Researcher: Here are the two sequences. The target is the DNA mismatch repair protein MutT from Thermodesulfobacteriota, possibly one domain of it: MEFHYLARGITYVNGQILLARQRGAINTFLPVGHIRNGESAEAALAREIEEEIGNKVIVKRFIGAVESTWKENELENHEINLVFEFTMPDIDWTTPPCSNENHLEFILAEPTELKKYNLQPYPLVKCIMNWKDNYNCFWGSTINQYT
The starting antibody Fv, with heavy chain H: and light chain L:, each numbered straight along its own sequence: VH: EVQLVQSGAEVKKPGASVKVSCKASGYTFTSHQIYWVRQAPGQGLEWIGEIYINFNVKNFNEKFKSRATLTVDTSTSTAYLELSSLRSEDTAVYYCARENEPHYWGQGTLVTVSS VL: DIQMTQSPSSLSASVGDRVTITCKASQNVDVALAWFQQKPGKAPKGLIYSASTLASGVPSRFSGSGSGTDFTLTISSLQPEDFATYYCQQDLGAPDTFGQGTKVEIK

Co-folded model of the target and the binder:
């Protein structure tokens, strides 16, 4: 079993949410960073998004967590996603930012489009949609309970 | 305890509109979406649409999109379904429900559409 | 739209029997699957959410399993109050869709 310790970010721009997608993939995901030993989740998120987009990132409040499992080539993967709000004050939001990596693209999605874009892990859709203006942090899970 | 209490039965003529209310209690109203389902006599369950309250985001079954309106009044913790241009085939019990964890359903509202 | 197909459409069983109802999704819904019980003239009642999590107050003889496209509701020892119609629902993607129902009747 592989374990993934992840920070993810949500940013709202003119009522839209920034998503990432590997080109040609069906699934989308929030901007993400793997948290290194000795690194805070906030620092990991800022570092990875700044590397990916090239603009300064300001990480804001923690808004929730989602755990998820999946199988890839018979290997079980388990992830914990710590989710933060962030902003990028120096970016022009009239179009989605360009990725510094050719295999990634960014999408600005209306809240009504999160299901259409197959945002993963899937509990994020409802957590995000029910969270705004709620100061309680959300919790989501894709893990089956056995007994 | 979570409760969803719906408005009473309605009898309508074809071409009219109906507005069904669903008053929620026992939880933070804005923390879960409300969805609407109908069940025609002797038939299964048919999803009409949903509303995410905080963002006012609505999703509809395409069959109803042009005729259904979903609204809420957060001051009274009440959700509404309005269905316009009624036809006899719209005769059904209409339910509101709160999604997960777990699902809770209102008692149902019978809407009868007849000449 | 994600289609949900229940099997069987009806069954007859005796008190004490183990009953299994299946639900198949036309595409992957992960664990976004709920089970409901409906008695005549009553609103549906939530039994299971997230494929396998038992709703509060639901007897432990009810269980759910599966993920992806294939799901099962099991009643380990059928009781007189369990004769009803059972529905599955996916709540991954709008429009949320229900199976056609499975009527469980007393033999």
């Amino acid at each position: 079993m592989e374990f993934h310790y992840l920070a993810r970010g949500i940013t709202y721009v003119n009522g839209q949410i920034l998503l990432a997608r590997q080109r040609g993939a069906i699934n989308t995901f929030l901007p993400v960073g793997h948290i290194r030993n000795g690194e805070s989740a906030e620092a990991a998120l800022a570092r990875e998004i700044e590397e990916e987009i090239g603009n300064k990132v300001i990480v804001k409040r923690f808004i929730g967590a989602v755990e998820s499992t999946w199988k890839e080539n018979e290997l079980e993967n388990h992830e914990i996603n710590l989710v933060f709000e962030f902003t990028m004050p120096d970016i022009d939001w009239t179009t989605p930012p360009c990725s510094n990596e050719n295999h990634l693209e960014f999408i600005l999605a209306e809240p009504t489009e999160l299901k259409k874009y197959n945002l993963q892990p899937y509990p994020l859709v409802k957590c995000i949609m029910n969270w705004k203006d709620n100061y309680n942090c959300f919790w989501g899970s894709t893990i089956n309970q056995y007994t | 305890e979570v409760q969803l209490v719906q408005s009473g039965a309605e009898v309508k003529k074809p071409g009219a509109s109906v507005k069904v209310s669903c008053k929620a209690s026992g939880y933070t109203f804005t923390s879960h979406q409300i969805y609407w389902v109908r069940q025609a006599p002797g038939q299964g369950l048919e999803w009409i649409g949903e509303i995410y309250i905080n963002f006012n985001v609505k999703n509809f079954n395409e069959k109803f999109k042009s005729r259904a309106t979903l609204t809420v009044d957060t001051s009274t913790s009440t959700a509404y379904l309005e269905l316009s241009s009624l036809r006899s085939e719209d005769t059904a019990v209409y339910y509101c429900a709160r999604e997960n964890e777990p699902h809770y359903w209102g008692q149902g509202t019978l809407v009868t559409v007849s000449s | 739209d994600i289609q949900m197909t229940q099997s069987p459409s009806s069954l007859s069983a005796s008190v004490g029997d183990r009953v299994t109802i299946t639900c198949k999704a036309s595409q992957n819904v992960d664990v976004a699957l709920a089970w409901f019980q409906q008695k005549p003239g009553k609103a549906p009642k939530g039994l299971i959410y997230s494929a396998s999590t038992l709703a509060s107050g639901v007897p432990s003889r009810f269980s759910g399993s599966g993920s992806g496209t294939d799901f099962t509701l099991t009643i380990s020892s059928l009781q007189p109050e369990d004769f009803a119609t059972y529905y599955c629902q996916q709540d991954l993607g709008a429009p949320d869709t229900f199976g056609q129902g499975t009527k469980v009747e007393i033999k």
Where does the antibody sit?

Modeller: On a patch built mostly from helices, with target residues Pro111, Thr112, Lys115, Tyr122, Lys126, Met129 and Asn130, edged by loop residues such as Gln120, Lys132, Thr142 and Gln145. The heavy chain covers the Met129 end and the light chain covers Tyr122. All of this, structures and binding outcomes alike, is computed; nothing here has been measured.

Researcher: The first step is in CDR-H2. Does the mutation H:Tyr52 to His reduce binding to the target?

Modeller: Yes, the predictions say it reduces it. H:Tyr52 lies against target Lys126, Met129 and Asn130, and with His the model no longer settles on a clear placement. His is a smaller, more polar ring, which probably covers this surface less well. The working design is unchanged.

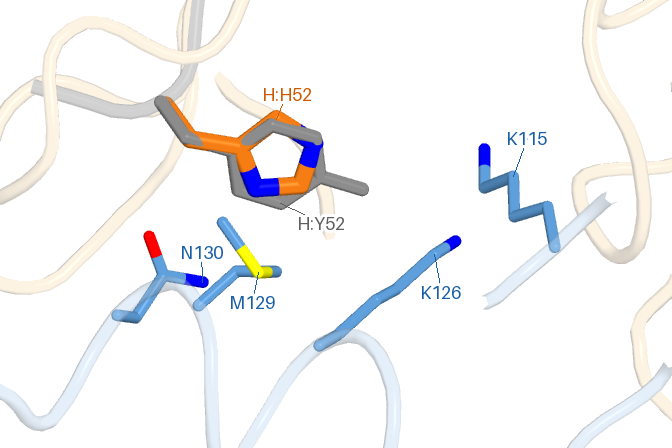
H:Tyr52 to His laid onto the earlier design's pose, with the old side chain gray, the new one orange, and target Lys115, Lys126, Met129 and Asn130 blue. Only one of the repeated predictions is pictured each time, with dashes for its possible hydrogen bonds; the description keeps to bonds found in a majority of the models.

Researcher: Next, H:Glu50 to Ile, also in CDR-H2. In which direction does it shift affinity for the target?

Modeller: Downward; predicted affinity drops. H:Glu50 has no lasting contact with the target, and the Ile version has no reliably modelled interface, so the contacts don't explain the result. Losing a negative charge near a lysine-rich patch may contribute. Glu50 stays.

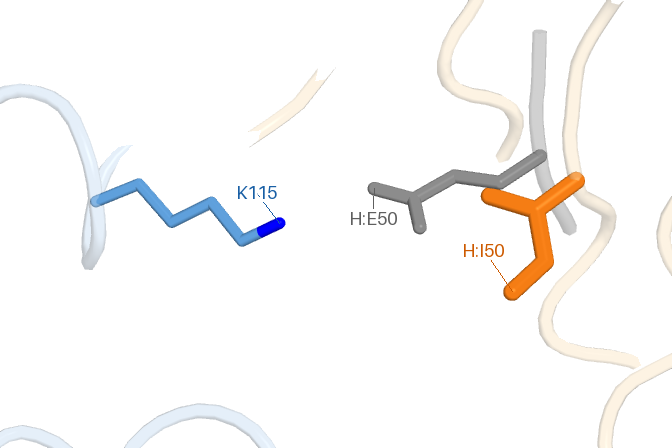
H:Glu50 to Ile, with target Lys115.

Researcher: On to CDR-L3. Tell me whether L:Gly93 to Ser affects how the antibody binds the target.

Modeller: It doesn't appear to; predicted binding is about the same. Gly93 only grazes target Lys115, and Ser does likewise. A small polar side chain seems to be tolerated here. With no gain predicted, the working design keeps Gly93.

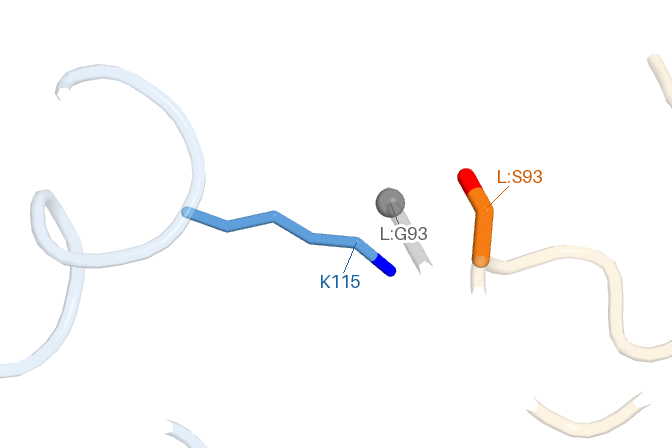
L:Gly93 to Ser, with target Lys115.

Researcher: In the same loop, is L:Asp91 to Gly an upgrade?

Modeller: No, a downgrade by prediction. Asp91 makes a hydrogen bond to target Lys126 through its own backbone, and the Gly variant gives no dependable pose. Gly has a backbone too, so the lost side chain is the likelier problem: it removes a negative charge beside a lysine. Asp91 is kept.

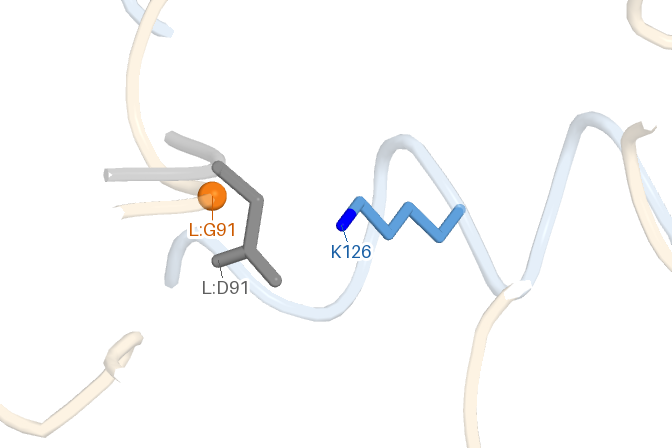
L:Asp91 to Gly, with target Lys126.

Researcher: Now CDR-L1. Does L:Val31 to Leu reduce binding to the target?

Modeller: Yes, it is expected to reduce it. Val31 packs against target Thr142; with Leu, the modelled interface becomes uncertain. Leu is just as greasy but larger, so the extra bulk may be what fits poorly. Val31 remains in the working design.

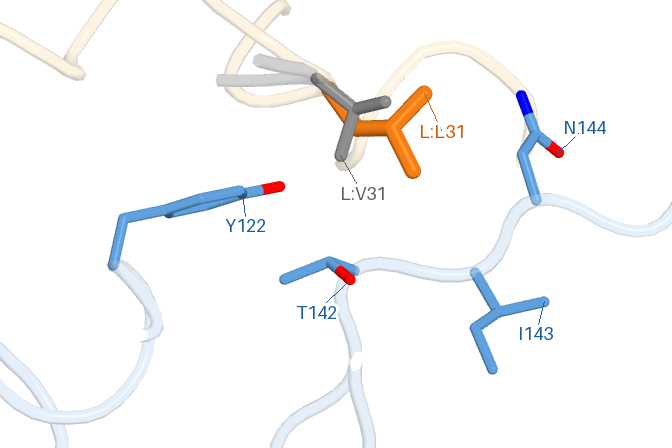
L:Val31 to Leu, with target Tyr122, Thr142, Ile143 and Asn144.

Researcher: This step pairs two CDR-H1 mutations, H:Thr30 to Ala and H:His32 to Phe. Which way does affinity for the target move?

Modeller: Downward, according to the predictions. Thr30 and His32 each make only slight contact with target Asn130, and the double variant has no trustworthy pose. Both changes remove polarity near a polar residue, which may matter, but nothing here separates one from the other. Neither is carried forward.

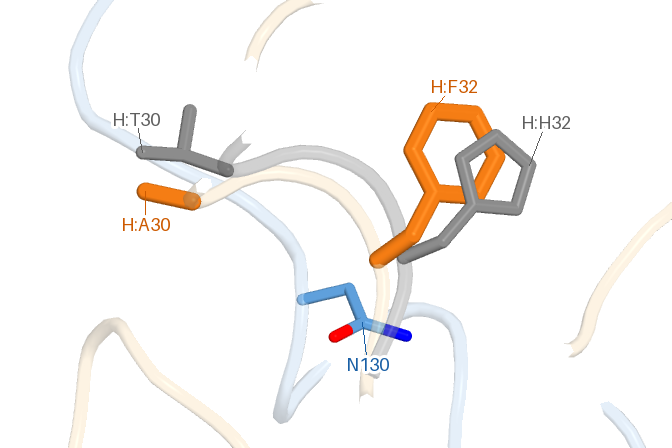
H:Thr30 to Ala and H:His32 to Phe, with target Asn130.

Researcher: Back to H:Tyr52, this time to Phe. Tell me whether that affects binding.

Modeller: It seems to: predicted binding weakens. Tyr52 covers target Lys126, Met129 and Asn130, and the Phe variant's placement can't be relied on. Phe keeps the ring and loses only the hydroxyl, so ring size can't be the whole story; the polar group probably counts, though the listed contacts show no hydrogen bond from it. Tyr52 stays.

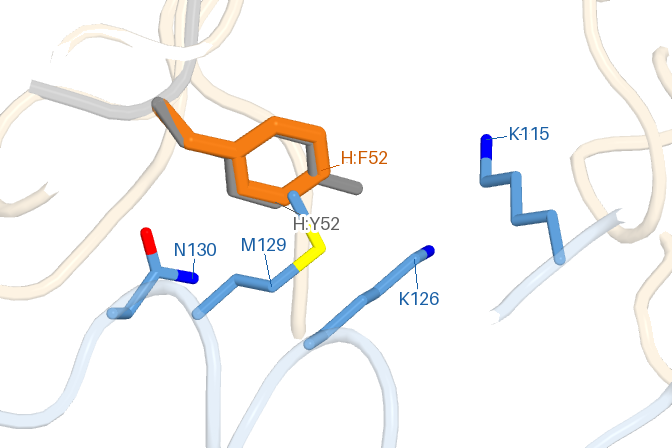
H:Tyr52 to Phe, with target Lys115, Lys126, Met129 and Asn130.

Researcher: Is H:Asn54 to Lys, in CDR-H2, an upgrade?

Modeller: No, a predicted downgrade. The Asn54 side chain hydrogen-bonds to the backbone of target Asn130 and Lys132, and also packs on Lys132. The Lys variant yields no settled interface. Bringing a positive charge up to target Lys132 likely causes repulsion. The working design holds on to Asn54.

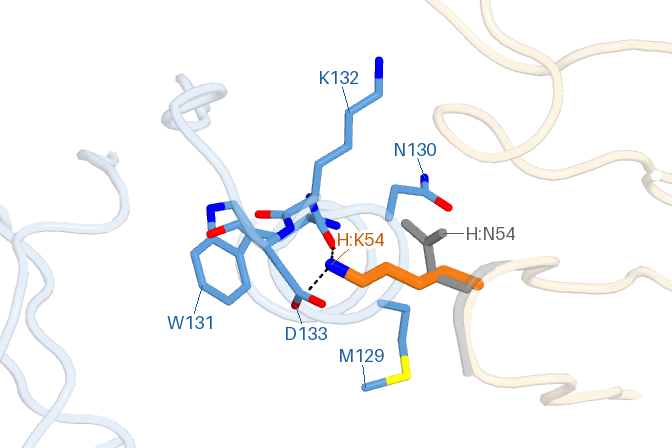
H:Asn54 to Lys, with target Met129, Asn130, Trp131, Lys132 and Asp133.

Researcher: In CDR-H3, does H:Glu99 to Phe reduce binding to the target?

Modeller: Yes, the model has it reducing binding. Glu99 packs on target Lys126 and forms a salt bridge with it. Phe carries no charge and cannot form that bridge, which is the likely reason, although the variant's own contacts are too uncertain to read. Glu99 is retained.

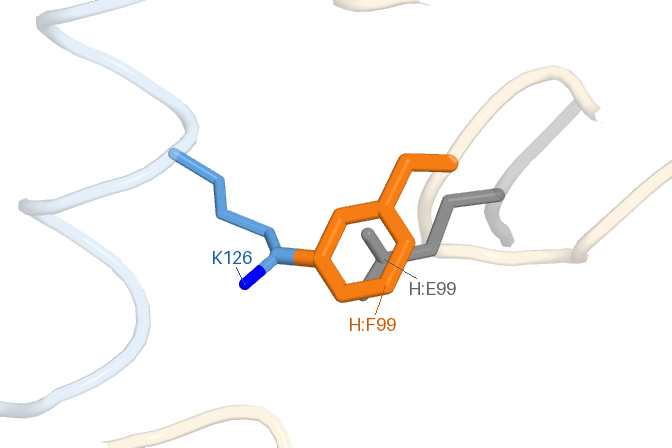
H:Glu99 to Phe, with target Lys126.

Researcher: Another pair: H:Ser31 to Gln in CDR-H1 together with H:Tyr52 to Phe. Predict the direction for affinity.

Modeller: Downward; affinity likely drops. Ser31 brushes target Asn130 and Asn134, while Tyr52 has the broader contact already described. The paired variant has no clear pose. Phe52 alone is also predicted to weaken binding, so it may account for this result, and the effect of Gln31 stays unknown. The working design keeps both original residues.

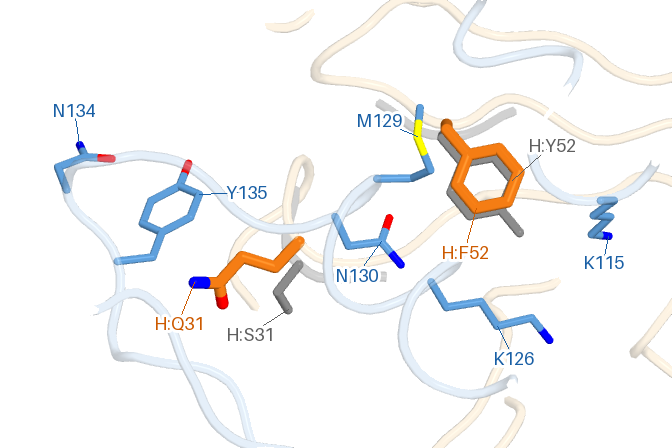
H:Ser31 to Gln and H:Tyr52 to Phe, with target Lys115, Lys126, Met129, Asn130, Asn134 and Tyr135.

Researcher: Tell me whether L:Asp30 to Asn, in CDR-L1, changes how the antibody binds.

Modeller: It seems to: binding is predicted to weaken. Asp30 packs on target Tyr122, and the Asn variant's interface is not modelled with confidence. The two side chains are nearly the same size, so the lost negative charge is the likely cause, but no salt bridge from Asp30 is listed to confirm it. Asp30 stays.

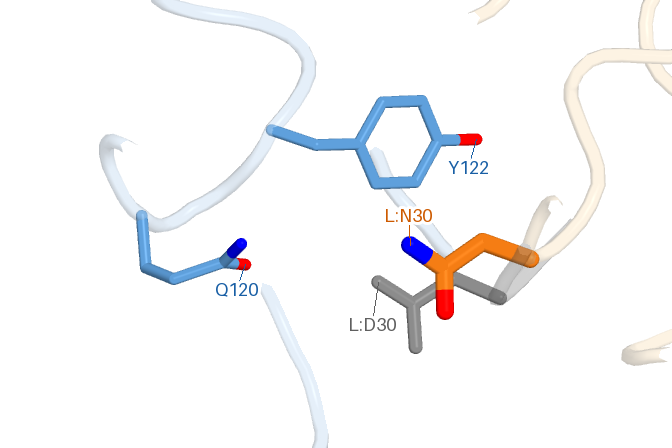
L:Asp30 to Asn, with target Gln120 and Tyr122.

Researcher: Returning to L:Gly93, is a mutation to Val an upgrade?

Modeller: No, a downgrade in the predictions. Gly93 lies at the edge of target Lys115, and with Val the pose is lost to uncertainty. Ser at this position is predicted to be neutral, so the trouble is probably Val's greater, greasy bulk rather than the mere presence of a side chain. Gly93 remains.

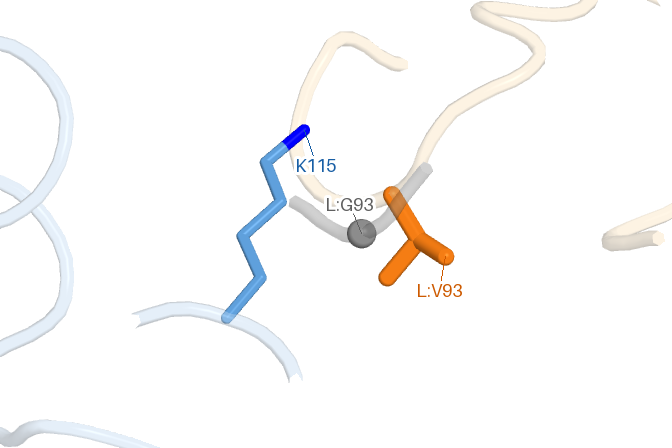
L:Gly93 to Val, with target Lys115.

Researcher: Does H:Lys58 to Leu, in CDR-H2, reduce binding to the target?

Modeller: Yes, predicted binding falls. Lys58 has no steady contact with the target, and the Leu variant offers no firm pose to compare, so the contacts give no explanation. Lys58 stays in place.

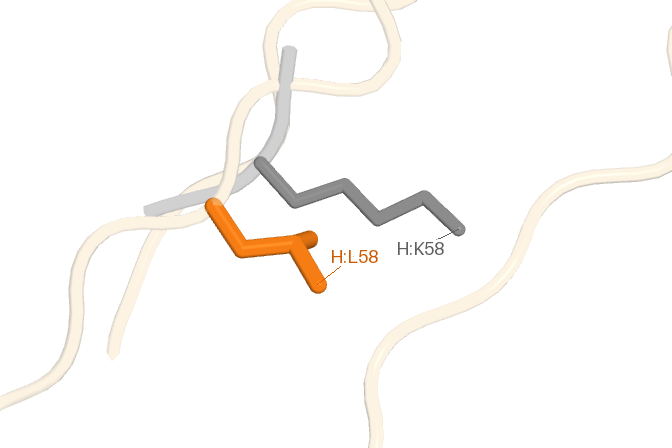
H:Lys58 to Leu, with no target residue close enough to be drawn.

Researcher: One position earlier, H:Val57 to Ala. Which way does affinity for the target go?

Modeller: Upward; affinity is predicted to rise. Val57 packs on target Pro111, Thr112 and Met129, whereas Ala57 only skims Thr112 and Met129. Elsewhere, H:Asn54 gains a hydrogen bond to the backbone of target Trp131, and H:Phe55 no longer packs on Lys132. The smaller side chain may let the loop settle better, though that is a guess. The working design now carries Ala57.

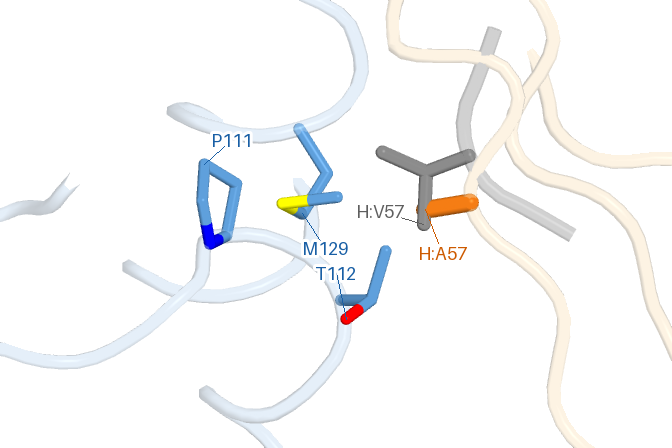
H:Val57 to Ala, with target Pro111, Thr112 and Met129.

Researcher: With Ala57 in place, tell me whether H:Tyr52 to Phe affects binding.

Modeller: It seems to: binding is again predicted to weaken. In this design Tyr52 packs on target Met129 and Asn130; Phe52 keeps Met129 and loses Asn130. That fits a need for some polarity beside the polar Asn130. Tyr52 and Ala57 both stay.

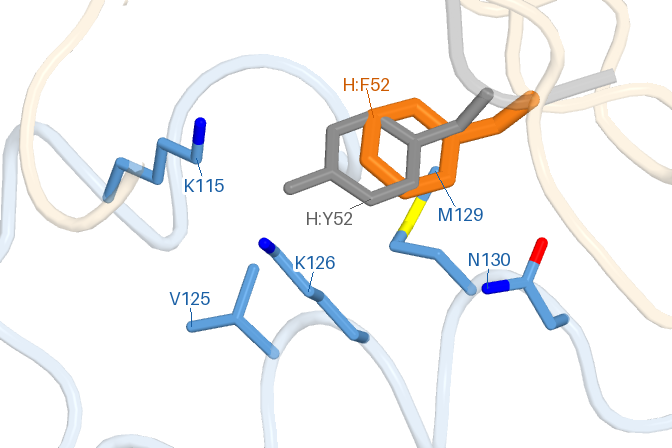
H:Tyr52 to Phe in the design carrying H:Ala57, with target Lys115, Val125, Lys126, Met129 and Asn130.

Researcher: Is L:Leu92 to Tyr, in CDR-L3, an upgrade?

Modeller: Yes, a predicted upgrade. Leu92 packs on target Tyr122. Tyr92 keeps that packing and adds a hydrogen bond to target Gln120. A side chain that is both aromatic and polar probably suits this pair of neighbours better than a purely greasy one. Tyr92 joins Ala57 in the working design.

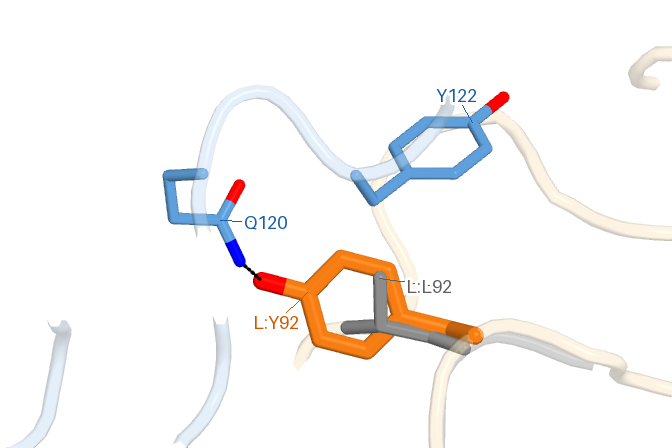
L:Leu92 to Tyr, with target Gln120 and Tyr122.

Researcher: The next step joins H:Pro102 to Gly in CDR-H3 with L:Val31 to Thr in CDR-L1. Does the pair reduce binding to the target?

Modeller: No, it is predicted to increase it. Position H:102 has no steady target contact before or after. At L:31, Val packs on target Tyr122 and Thr142. Thr keeps the Thr142 packing and adds hydrogen bonds: to Tyr122 from both its backbone and its side chain, and from its side chain to the backbone of Thr142. L:Ser52 also gains packing on Asn144. Thr's polarity is a plausible source of the gain, but the two mutations are never separated. Both are carried forward.

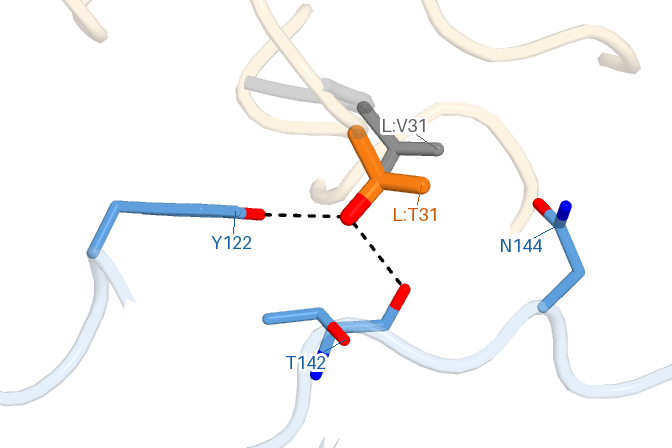
L:Val31 to Thr, from the step that also includes H:Pro102 to Gly, with target Tyr122, Thr142 and Asn144.

Researcher: Which design finishes as the best?

Modeller: The one carrying H:Ala57, H:Gly102, L:Thr31 and L:Tyr92, predicted to bind far better than the start, with a confidently modelled interface. Its sequence is: VH: EVQLVQSGAEVKKPGASVKVSCKASGYTFTSHQIYWVRQAPGQGLEWIGEIYINFNAKNFNEKFKSRATLTVDTSTSTAYLELSSLRSEDTAVYYCARENEGHYWGQGTLVTVSS VL: DIQMTQSPSSLSASVGDRVTITCKASQNVDTALAWFQQKPGKAPKGLIYSASTLASGVPSRFSGSGSGTDFTLTISSLQPEDFATYYCQQDYGAPDTFGQGTKVEIK

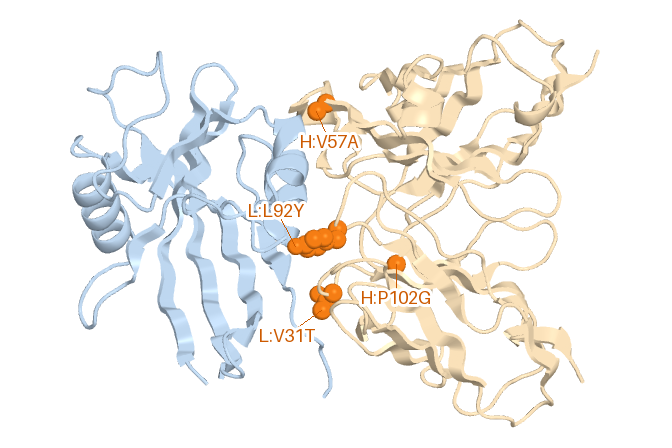
The whole final complex, with the target pale blue, the antibody pale orange, and the side chains that differ from the start shown as orange spheres.

Researcher: So what does this target want from a binder?

Modeller: The predictions favor negative charge facing the target's lysines. H:Glu99 bridges Lys126, and in the final model L:Asp91 does too, while L:Asp96, never varied, bridges Lys115. Replacing Glu99 or Asp91 is predicted to hurt, as is neutralizing L:Asp30.

Around Met129 and Asn130, they favor Tyr at H:52, since both His and Phe score as losses, and Asn at H:54, with Lys a poor choice so near Lys132. H:Gln33 and H:Phe55 also hold this area but are untested. At H:57, small Ala is preferred to Val.

Around Tyr122, they favor side chains that pack and also hydrogen-bond: Tyr at L:92 and, less certainly because it arrived with H:Gly102, Thr at L:31, where the larger Leu is disfavored. At L:93, Gly or Ser is acceptable and Val is not.

Finally, lack of contact does not make a position free to change: H:Glu50 to Ile and H:Lys58 to Leu are both predicted to weaken binding.